The target is a DUF192 domain-containing protein from a Candidatus Pacearchaeota archaeon: MVVDFSFKLKNKIITLKVKKLTTIMQQSSGLMFKKKSPSLLFIQKKPVRHSIHSFFCKPFIAIWLLNDKIIDIKLINSNQASIKPKEKFNKLLEIPNNTKEFKEILKFVDDTANI

The starting binder is an antibody Fv: VH: QVQLQQSDAELVKPGASVKISCKASGYTFTDFYMHWAKQKPEQGLEWIGYIDPENGNTKYNEKFKGKATLTADKSSSTAYMQLNSLTSEDSAVYFCKRGILGHWGQGTTLTVSS VL: DIQMTQSPASLSVSVGETVTITCRASENIGIELAWYQQKQGKSPQLLVYAIDLLEDGVPSRFSGSGSGTQYSLKINSLQSEDFGSYYCQHFYKYPRTFGGGTRLEIK

Computed backbone of the complex, before any changes:
Amino acid sequence: MVVDFSFKLKNKIITLKVKKLTTIMQQSSGLMFKKKSPSLLFIQKKPVRHSIHSFFCKPFIAIWLLNDKIIDIKLINSNQASIKPKEKFNKLLEIPNNTKEFKEILKFVDDTANI
Amino acid sequence: QVQLQQSDAELVKPGASVKISCKASGYTFTDFYMHWAKQKPEQGLEWIGYIDPENGNTKYNEKFKGKATLTADKSSSTAYMQLNSLTSEDSAVYFCKRGILGHWGQGTTLTVSS
Amino acid sequence: DIQMTQSPASLSVSVGETVTITCRASENIGIELAWYQQKQGKSPQLLVYAIDLLEDGVPSRFSGSGSGTQYSLKINSLQSEDFGSYYCQHFYKYPRTFGGGTRLEIK
Repeated sequence: MVVDFSFKLKNKIITLKVKKLTTIMQQSSGLMFKKKSPSLLFIQKKPVRHSIHSFFCKPFIAIWLLNDKIIDIKLINSNQASIKPKEKFNKLLEIPNNTKEFKEILKFVDDTANI
Repeated sequence: QVQLQQSDAELVKPGASVKISCKASGYTFTDFYMHWAKQKPEQGLEWIGYIDPENGNTKYNEKFKGKATLTADKSSSTAYMQLNSLTSEDSAVYFCKRGILGHWGQGTTLTVSS
Repeated sequence: DIQMTQSPASLSVSVGETVTITCRASENIGIELAWYQQKQGKSPQLLVYAIDLLEDGVPSRFSGSGSGTQYSLKINSLQSEDFGSYYCQHFYKYPRTFGGGTRLEIK
């Protein structure tokens, strides 16, 4: 189901359409082998620090959140193994490079290291 | 429409200081870092640093620490770069730019001449 | 500091030719690379970002490619408005650095 998701980045509330997924069975299965995809929001009941990978994925922005707080943000290239956030998270937002939000968010953030 | 309007060209003597302005319009000034770059004639571009207009935090290229000072005025949506102790090596075009991938100002030519 | 080595420094070509400009980073910068075009007396303009994404309004004759440390900008069927200078820049870490530039001149 596609819904609105909002989060705070710097001092701005950003809202985008996401496909909500309640199971992170295979971290990249939502984007694997896809030329185009909507933004994906993975939700966990408990905080975890699982790795993701980008094999067979187009580039995307990954945003890890604990509740409403951004824990980490990374620009993920294709074919990277074992990508982990700084801390535990219970939400993972994946913004594929075919979306308008990919360009807008990349231009909004100057450096993922600033988070 | 995003627009960055820089102050006019400057002709100054060695040892002076100059303050270049960059007035932003068409977006929320405090949402983006303002970066500055230097371009000497027939040479490449150098990144000077940035300022976060929200809180005044800065980061400088080590080469420009002590030479450049970045400030921002939220109320006028204007970023400033002051250059101190000018020498002929400071003669260049200086650009402001919104973020690393954003719009550029038109440039401000600084000529330091004896 | 990440060094961006750009080549060639200058290139003399005719309208209709295809050119490739290269940029090498001193370390892996992933996809955090942009290309700028600067016409004489103007400010730089973003052409390509994240290796291969075209900025709005940029003609499809421009394309970017690369990975890791080696990156290229390709211009197919050069037009007269394409002459000028081209710069790569990384946005992987601080300080930000630019390539030395490529001046593209009419033959």

The site combines a target helix bearing F102, K103, L106, K107 and F108, the loop around D110, and a patch formed by P59, L75 and N77. Numbering is sequential along each chain; binder residues are marked VH or VL, and unmarked ones are the target's. All structures and binding effects here are computed, not measured.

VL I31 rests against P59, L75 and N77. Is the VL I31L variant predicted to bind worse than the running best, the starting design?

Yes, worse, and with no reliable pose. Leucine is just as greasy but branches farther from the backbone, so shape probably matters here.

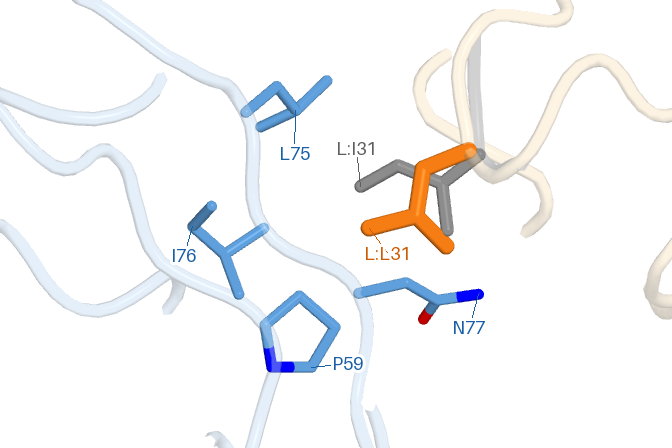
VL I31L overlaid on the earlier pose near P59, L75 and N77, with the old side chain gray, the new one orange and target residues blue. Only one of the repeated predictions is pictured each time, with dashes for its possible hydrogen bonds; the description keeps to bonds found in a majority of the models.

VH G99 grazes D110, and VH L101 lies against L106 and K107. Do VH G99L and L101Q improve predicted binding, or are they a liability?

They're a liability, and the pose is uncertain. Added bulk may crowd CDR-H3, or glutamine may suit the nonpolar L106 poorly.

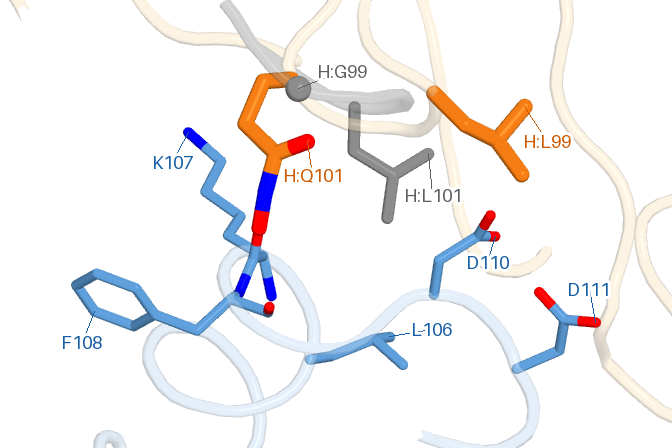
VH G99L and L101Q near L106, K107 and D110.

VH I100 touches D110 and hydrogen-bonds to it through its backbone, VL I31 covers the L75 patch, and VL Y92 has no steady partner. Suppose VH I100V, VL I31E and VL Y92L were introduced. What would happen?

Binding would probably weaken greatly. No dependable pose emerges; a charge against P59 and L75 is one plausible cost.

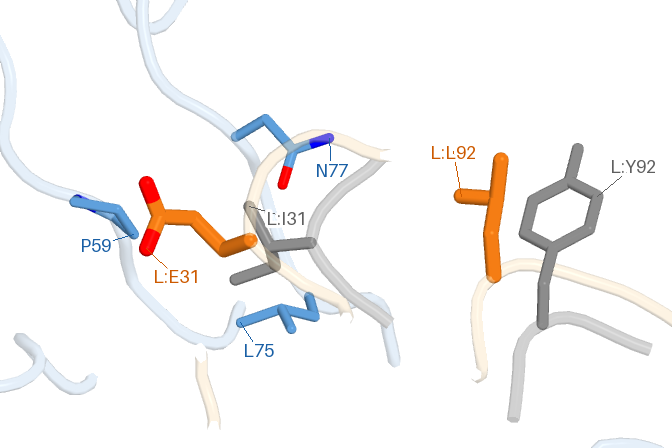
VL I31E and Y92L near P59, L75 and N77.

VH D31 touches F108, VH Y33 touches D110, and VL D56 forms a salt bridge with K103. After VH D31N, VH Y33D and VL D56Y, how well does the binder bind?

Probably far less well. The pose is unresolved, but the changes remove a bridging acid and put another acid near D110, where repulsion is likely.

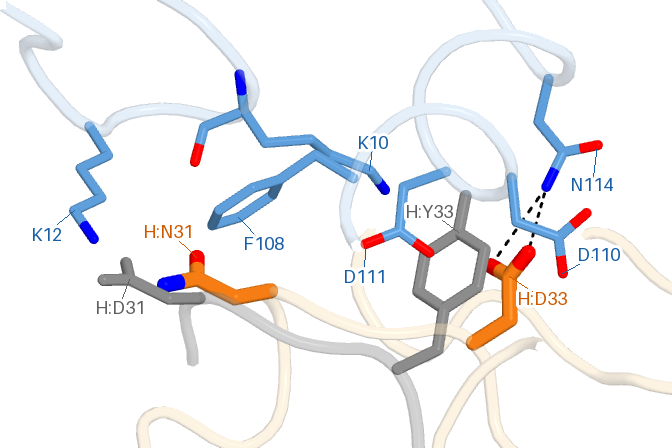
VH D31N and Y33D near F108, D110 and D111.

VL F91, in CDR-L3, only brushes L75 and L106. Does VL F91V render the binder less effective?

Yes, in the prediction, which settles on no pose. Such light contacts hardly explain the loss; perhaps the ring supports the neighboring loops.

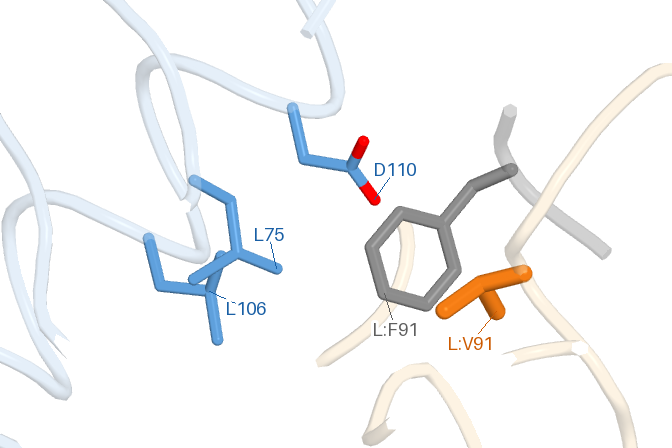
VL F91V near L75, L106 and D110.

VH I100 sits against D110, and VL L53 against F102. How is binding affected by VH I100Y with VL L53E?

Very negatively, by prediction, and the placement is unclear. Tyrosine may be too bulky, and glutamate is a poor partner for an aromatic face.

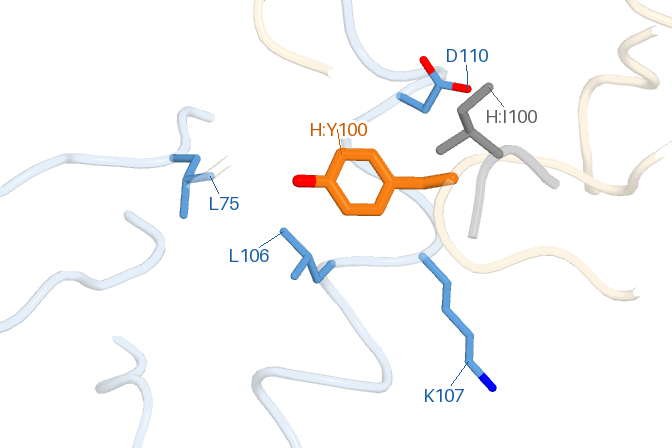
VH I100Y near L106, K107 and D110.

VH Y33 contacts D110, VL I31 meets the L75 patch, and VL Y94 skims D110 and D111. Is the variant with VH Y33F, VL I31Y and VL Y94N expected to bind worse?

Yes, worse, with no trustworthy pose. Losing a hydroxyl near the aspartates or crowding L75 with a ring could contribute.

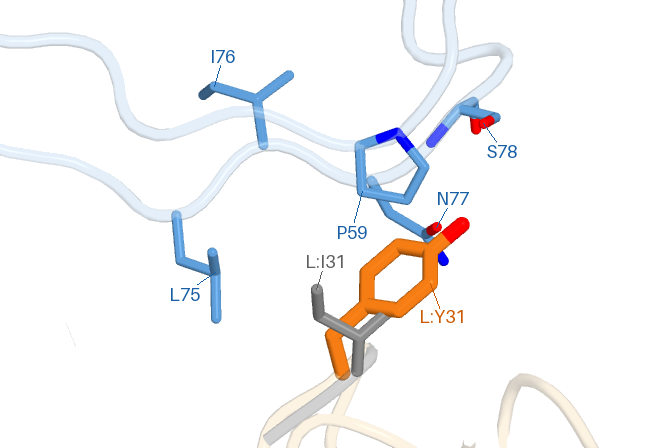
VL I31Y overlaid on the earlier pose near P59, L75 and N77.

VL E55 makes a salt bridge with K107. Does VL E55D help, or is it a liability?

It's a predicted liability, leaving the pose in doubt. Aspartate keeps the charge but is one carbon shorter, so it may not reach the lysine.

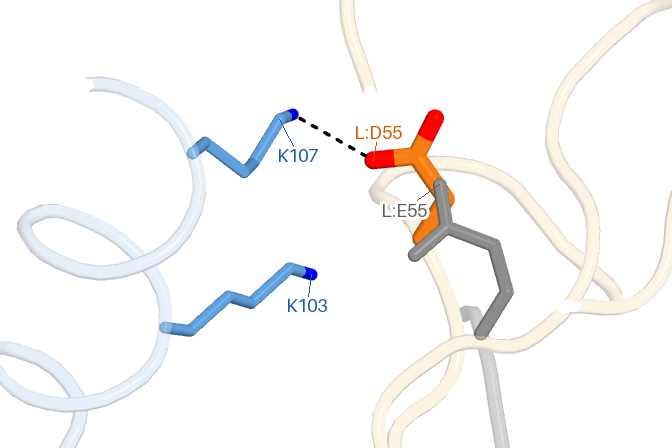
VL E55D near K103 and K107.

VH D31, in CDR-H1, leans on F108. Suppose VH D31Y were introduced alone. What would happen to binding?

It would probably weaken. No convincing pose shows the rings stacking, and a small acid may better suit this spot near K10 and K12.

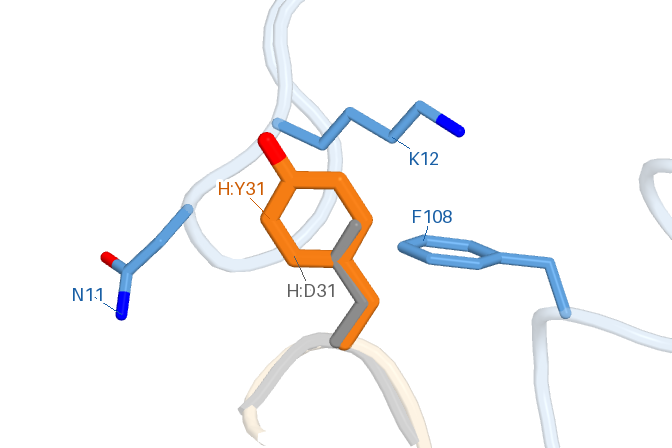
VH D31Y overlaid on the earlier pose near N11, K12 and F108.

VL I31 still lies across P59, L75 and N77. After VL I31H, how well does the binder bind?

Probably much less well, with no settled pose. A flat, polar ring seems a poor substitute for a compact hydrocarbon against proline and leucine.

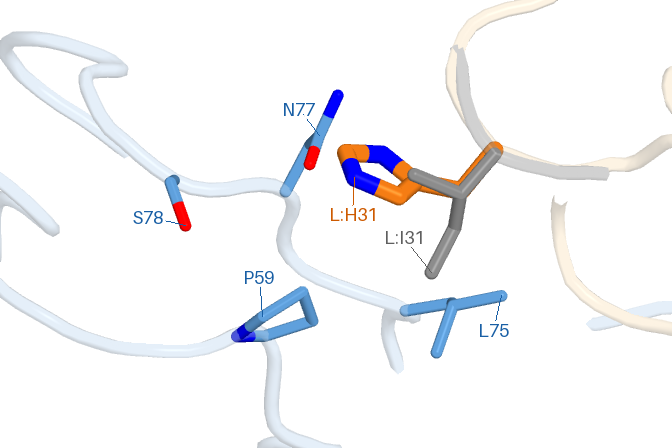
VL I31H overlaid on the earlier pose near P59, L75 and N77.

VH F32 contacts F108, and VL I31 the L75 patch. Do VH F32Y and VL I31F render the binder less effective?

Yes, far less in the prediction, and the pose is unreliable. Either could be responsible, though the result fits a need for isoleucine's shape rather than mere hydrophobicity.

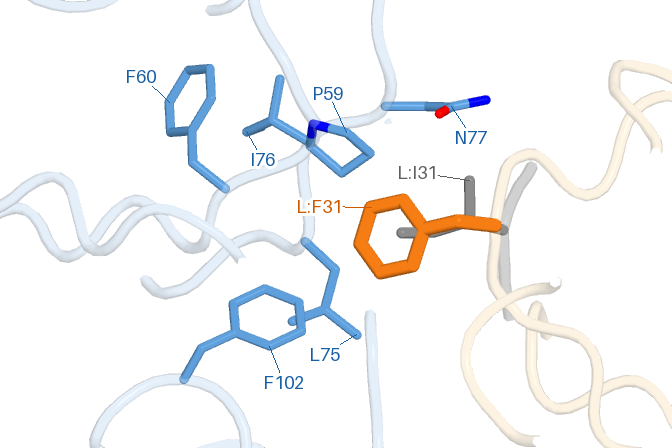
VL I31F near P59, L75 and N77.

VL F91 lies at the fringe of L75 and L106. How is binding affected by VL F91E?

Negatively, the model suggests, without giving a firm pose. As with valine, the ring's bulk is lost, and a charge beside two leucines may add a cost.

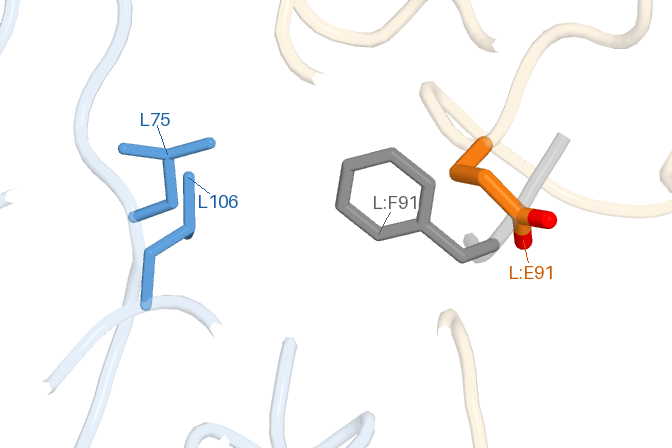
VL F91E near L75 and L106.

VL E32, in CDR-L1, presses on L75. Is the VL E32Q variant predicted to bind worse than the running best?

No, it is better, and becomes the running best. Glutamine keeps the L75 contact, probably at less cost than burying a charge. Elsewhere, VH H35 shifts its hydrogen bond from D110 to D111, the VH L101 backbone bonds to D110, and VL Y49 reaches K107, while VL R96 loses its bond to the D110 backbone.

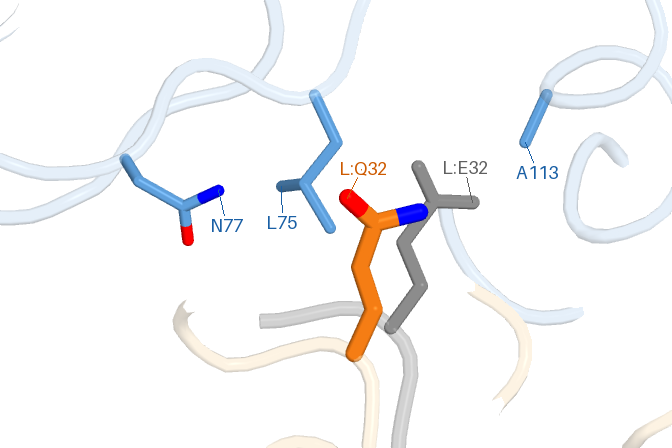
VL E32Q near L75, N77 and A113.

VH Y33 now touches D111, VH I100 holds D110, and VL Y94 touches N114. Do VH Y33H, VH I100T and VL Y94F improve binding, or are they a liability?

They improve predicted binding, and all are carried forward. VH H33 and T100 both hydrogen-bond to D111, the backbone bond to D110 survives, and VL F94 settles against D111. Surrounding that carboxylate with donors plausibly helps, though no change is tested alone.

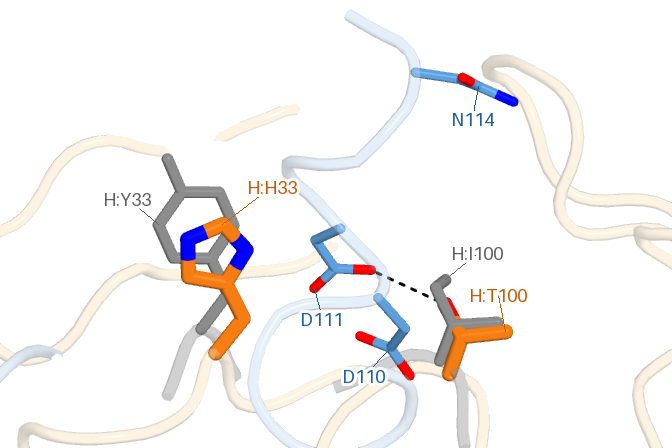
VH Y33H and I100T near D110, D111 and N114.

VH D31 now hydrogen-bonds to N11 and touches F108, VL L53 meets F102 and K103, and VL R96 forms a salt bridge with D111. Suppose VH D31S, VL L53T and VL R96A were introduced. What would happen?

Binding would probably weaken. Serine trades its predecessor's partners for K10, threonine keeps only K103, and alanine finds no steady contact. These losses apparently outweigh new contacts from VH H33 to D110 and VL Y49 to the K103 backbone.

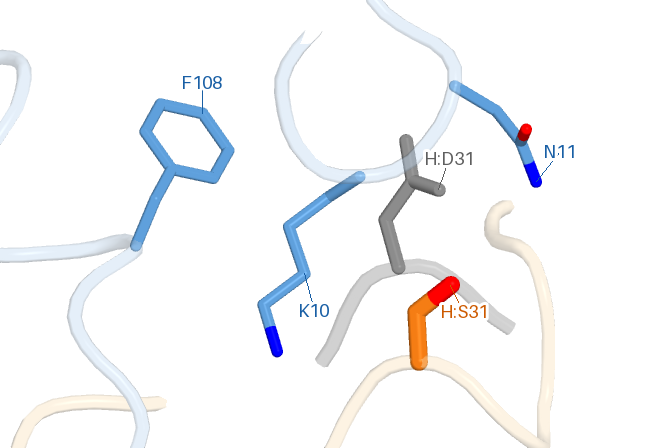
VH D31S near K10, N11 and F108.

VH F32 rests on F108, while VL L33 has no lasting target contact. After VH F32H and VL L33V, how well does the binder bind?

Probably better, and both join the running best. Histidine stays on F108, and valine remains out of contact. VH T100 gains contact with D110 and the VL L54 backbone bonds to K103, which VL L53 releases. A subtle reseating of the loops may explain the gain, but neither change can be singled out.

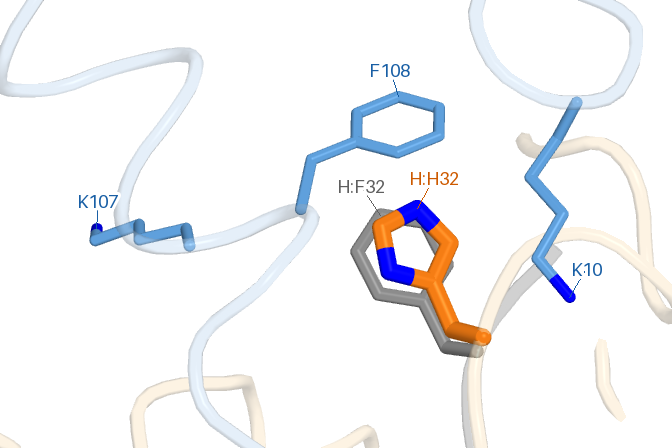
VH F32H near K10, K107 and F108.

VH D52 grazes K10, VH L101 touches L106 and bonds to D110 through its backbone, and VL F91 now lies against L106. Do VH D52Q, VH L101F and VL F91R render the binder less effective?

Yes, much less, by prediction. Arginine forms a salt bridge with D111 but leaves L106, phenylalanine keeps L106 but loses D110, and glutamine has no steady partner. VH T28 and D31 also lose contacts around K10 and N11, so the new bridge seems too little compensation.

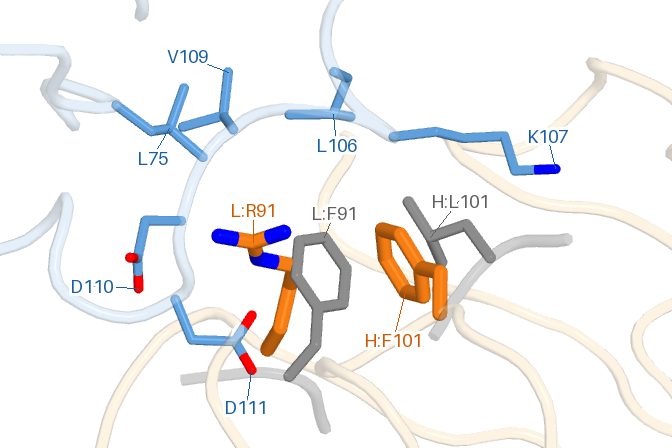
VL F91R and VH L101F near L106, D110 and D111.

VH D31 engages K10, N11 and F108, VL G30 skims N77, and VL F94 lies against D111. How is binding affected by VH D31E, VL G30Y and VL F94G?

Negatively, in the prediction. Glutamate keeps F108 and pairs with K12 but gives up K10 and N11, tyrosine only brushes L75, and glycine loses contact. VH H33 and H35 switch their hydrogen bonds from D111 to D110, suggesting a less favorable seating of the acidic loop.

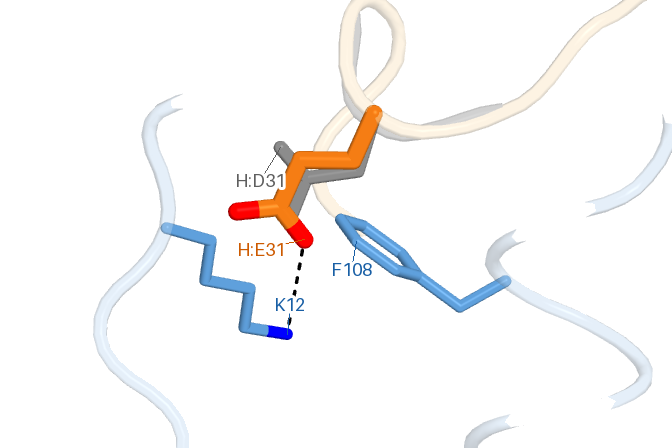
VH D31E near K12 and F108, with the earlier binder overlaid on the new pose.

The best design overall carries VH F32H, Y33H and I100T with VL E32Q, L33V and Y94F. It is predicted to bind far better than the start, with moderate confidence in its interface: VH: QVQLQQSDAELVKPGASVKISCKASGYTFTDHHMHWAKQKPEQGLEWIGYIDPENGNTKYNEKFKGKATLTADKSSSTAYMQLNSLTSEDSAVYFCKRGTLGHWGQGTTLTVSS VL: DIQMTQSPASLSVSVGETVTITCRASENIGIQVAWYQQKQGKSPQLLVYAIDLLEDGVPSRFSGSGSGTQYSLKINSLQSEDFGSYYCQHFYKFPRTFGGGTRLEIK

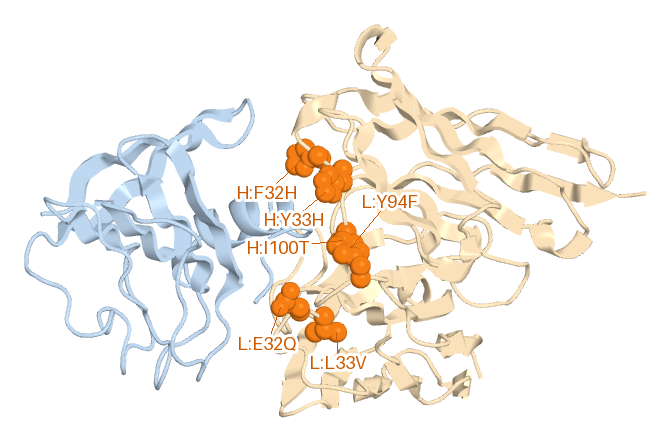
The whole final complex, with the target pale blue, the binder pale orange and the changed side chains as orange spheres.

So what does this target want from a binder?

The predictions favor hydrogen-bond donors and a positive charge around D111, supplied by VH H33, H35 and T100 and VL R96, with VL F94 alongside and the CDR-H3 backbone holding D110. The helix takes acids at VL E55 and D56 for K107 and K103, and nonpolar or aromatic contacts from VH H32 and L101 and VL Y49, L53 and F91. The L75 patch prefers isoleucine at VL 31 beside a neutral glutamine at VL 32. Near K10 and N11, the favored design keeps the acids VH D31 and E54.

The predictions argue against replacing VL I31, VL F91 or VH D31, shortening VL E55, or putting charge against the leucines. Even a new salt bridge is no assurance of a predicted gain when established contacts go with it.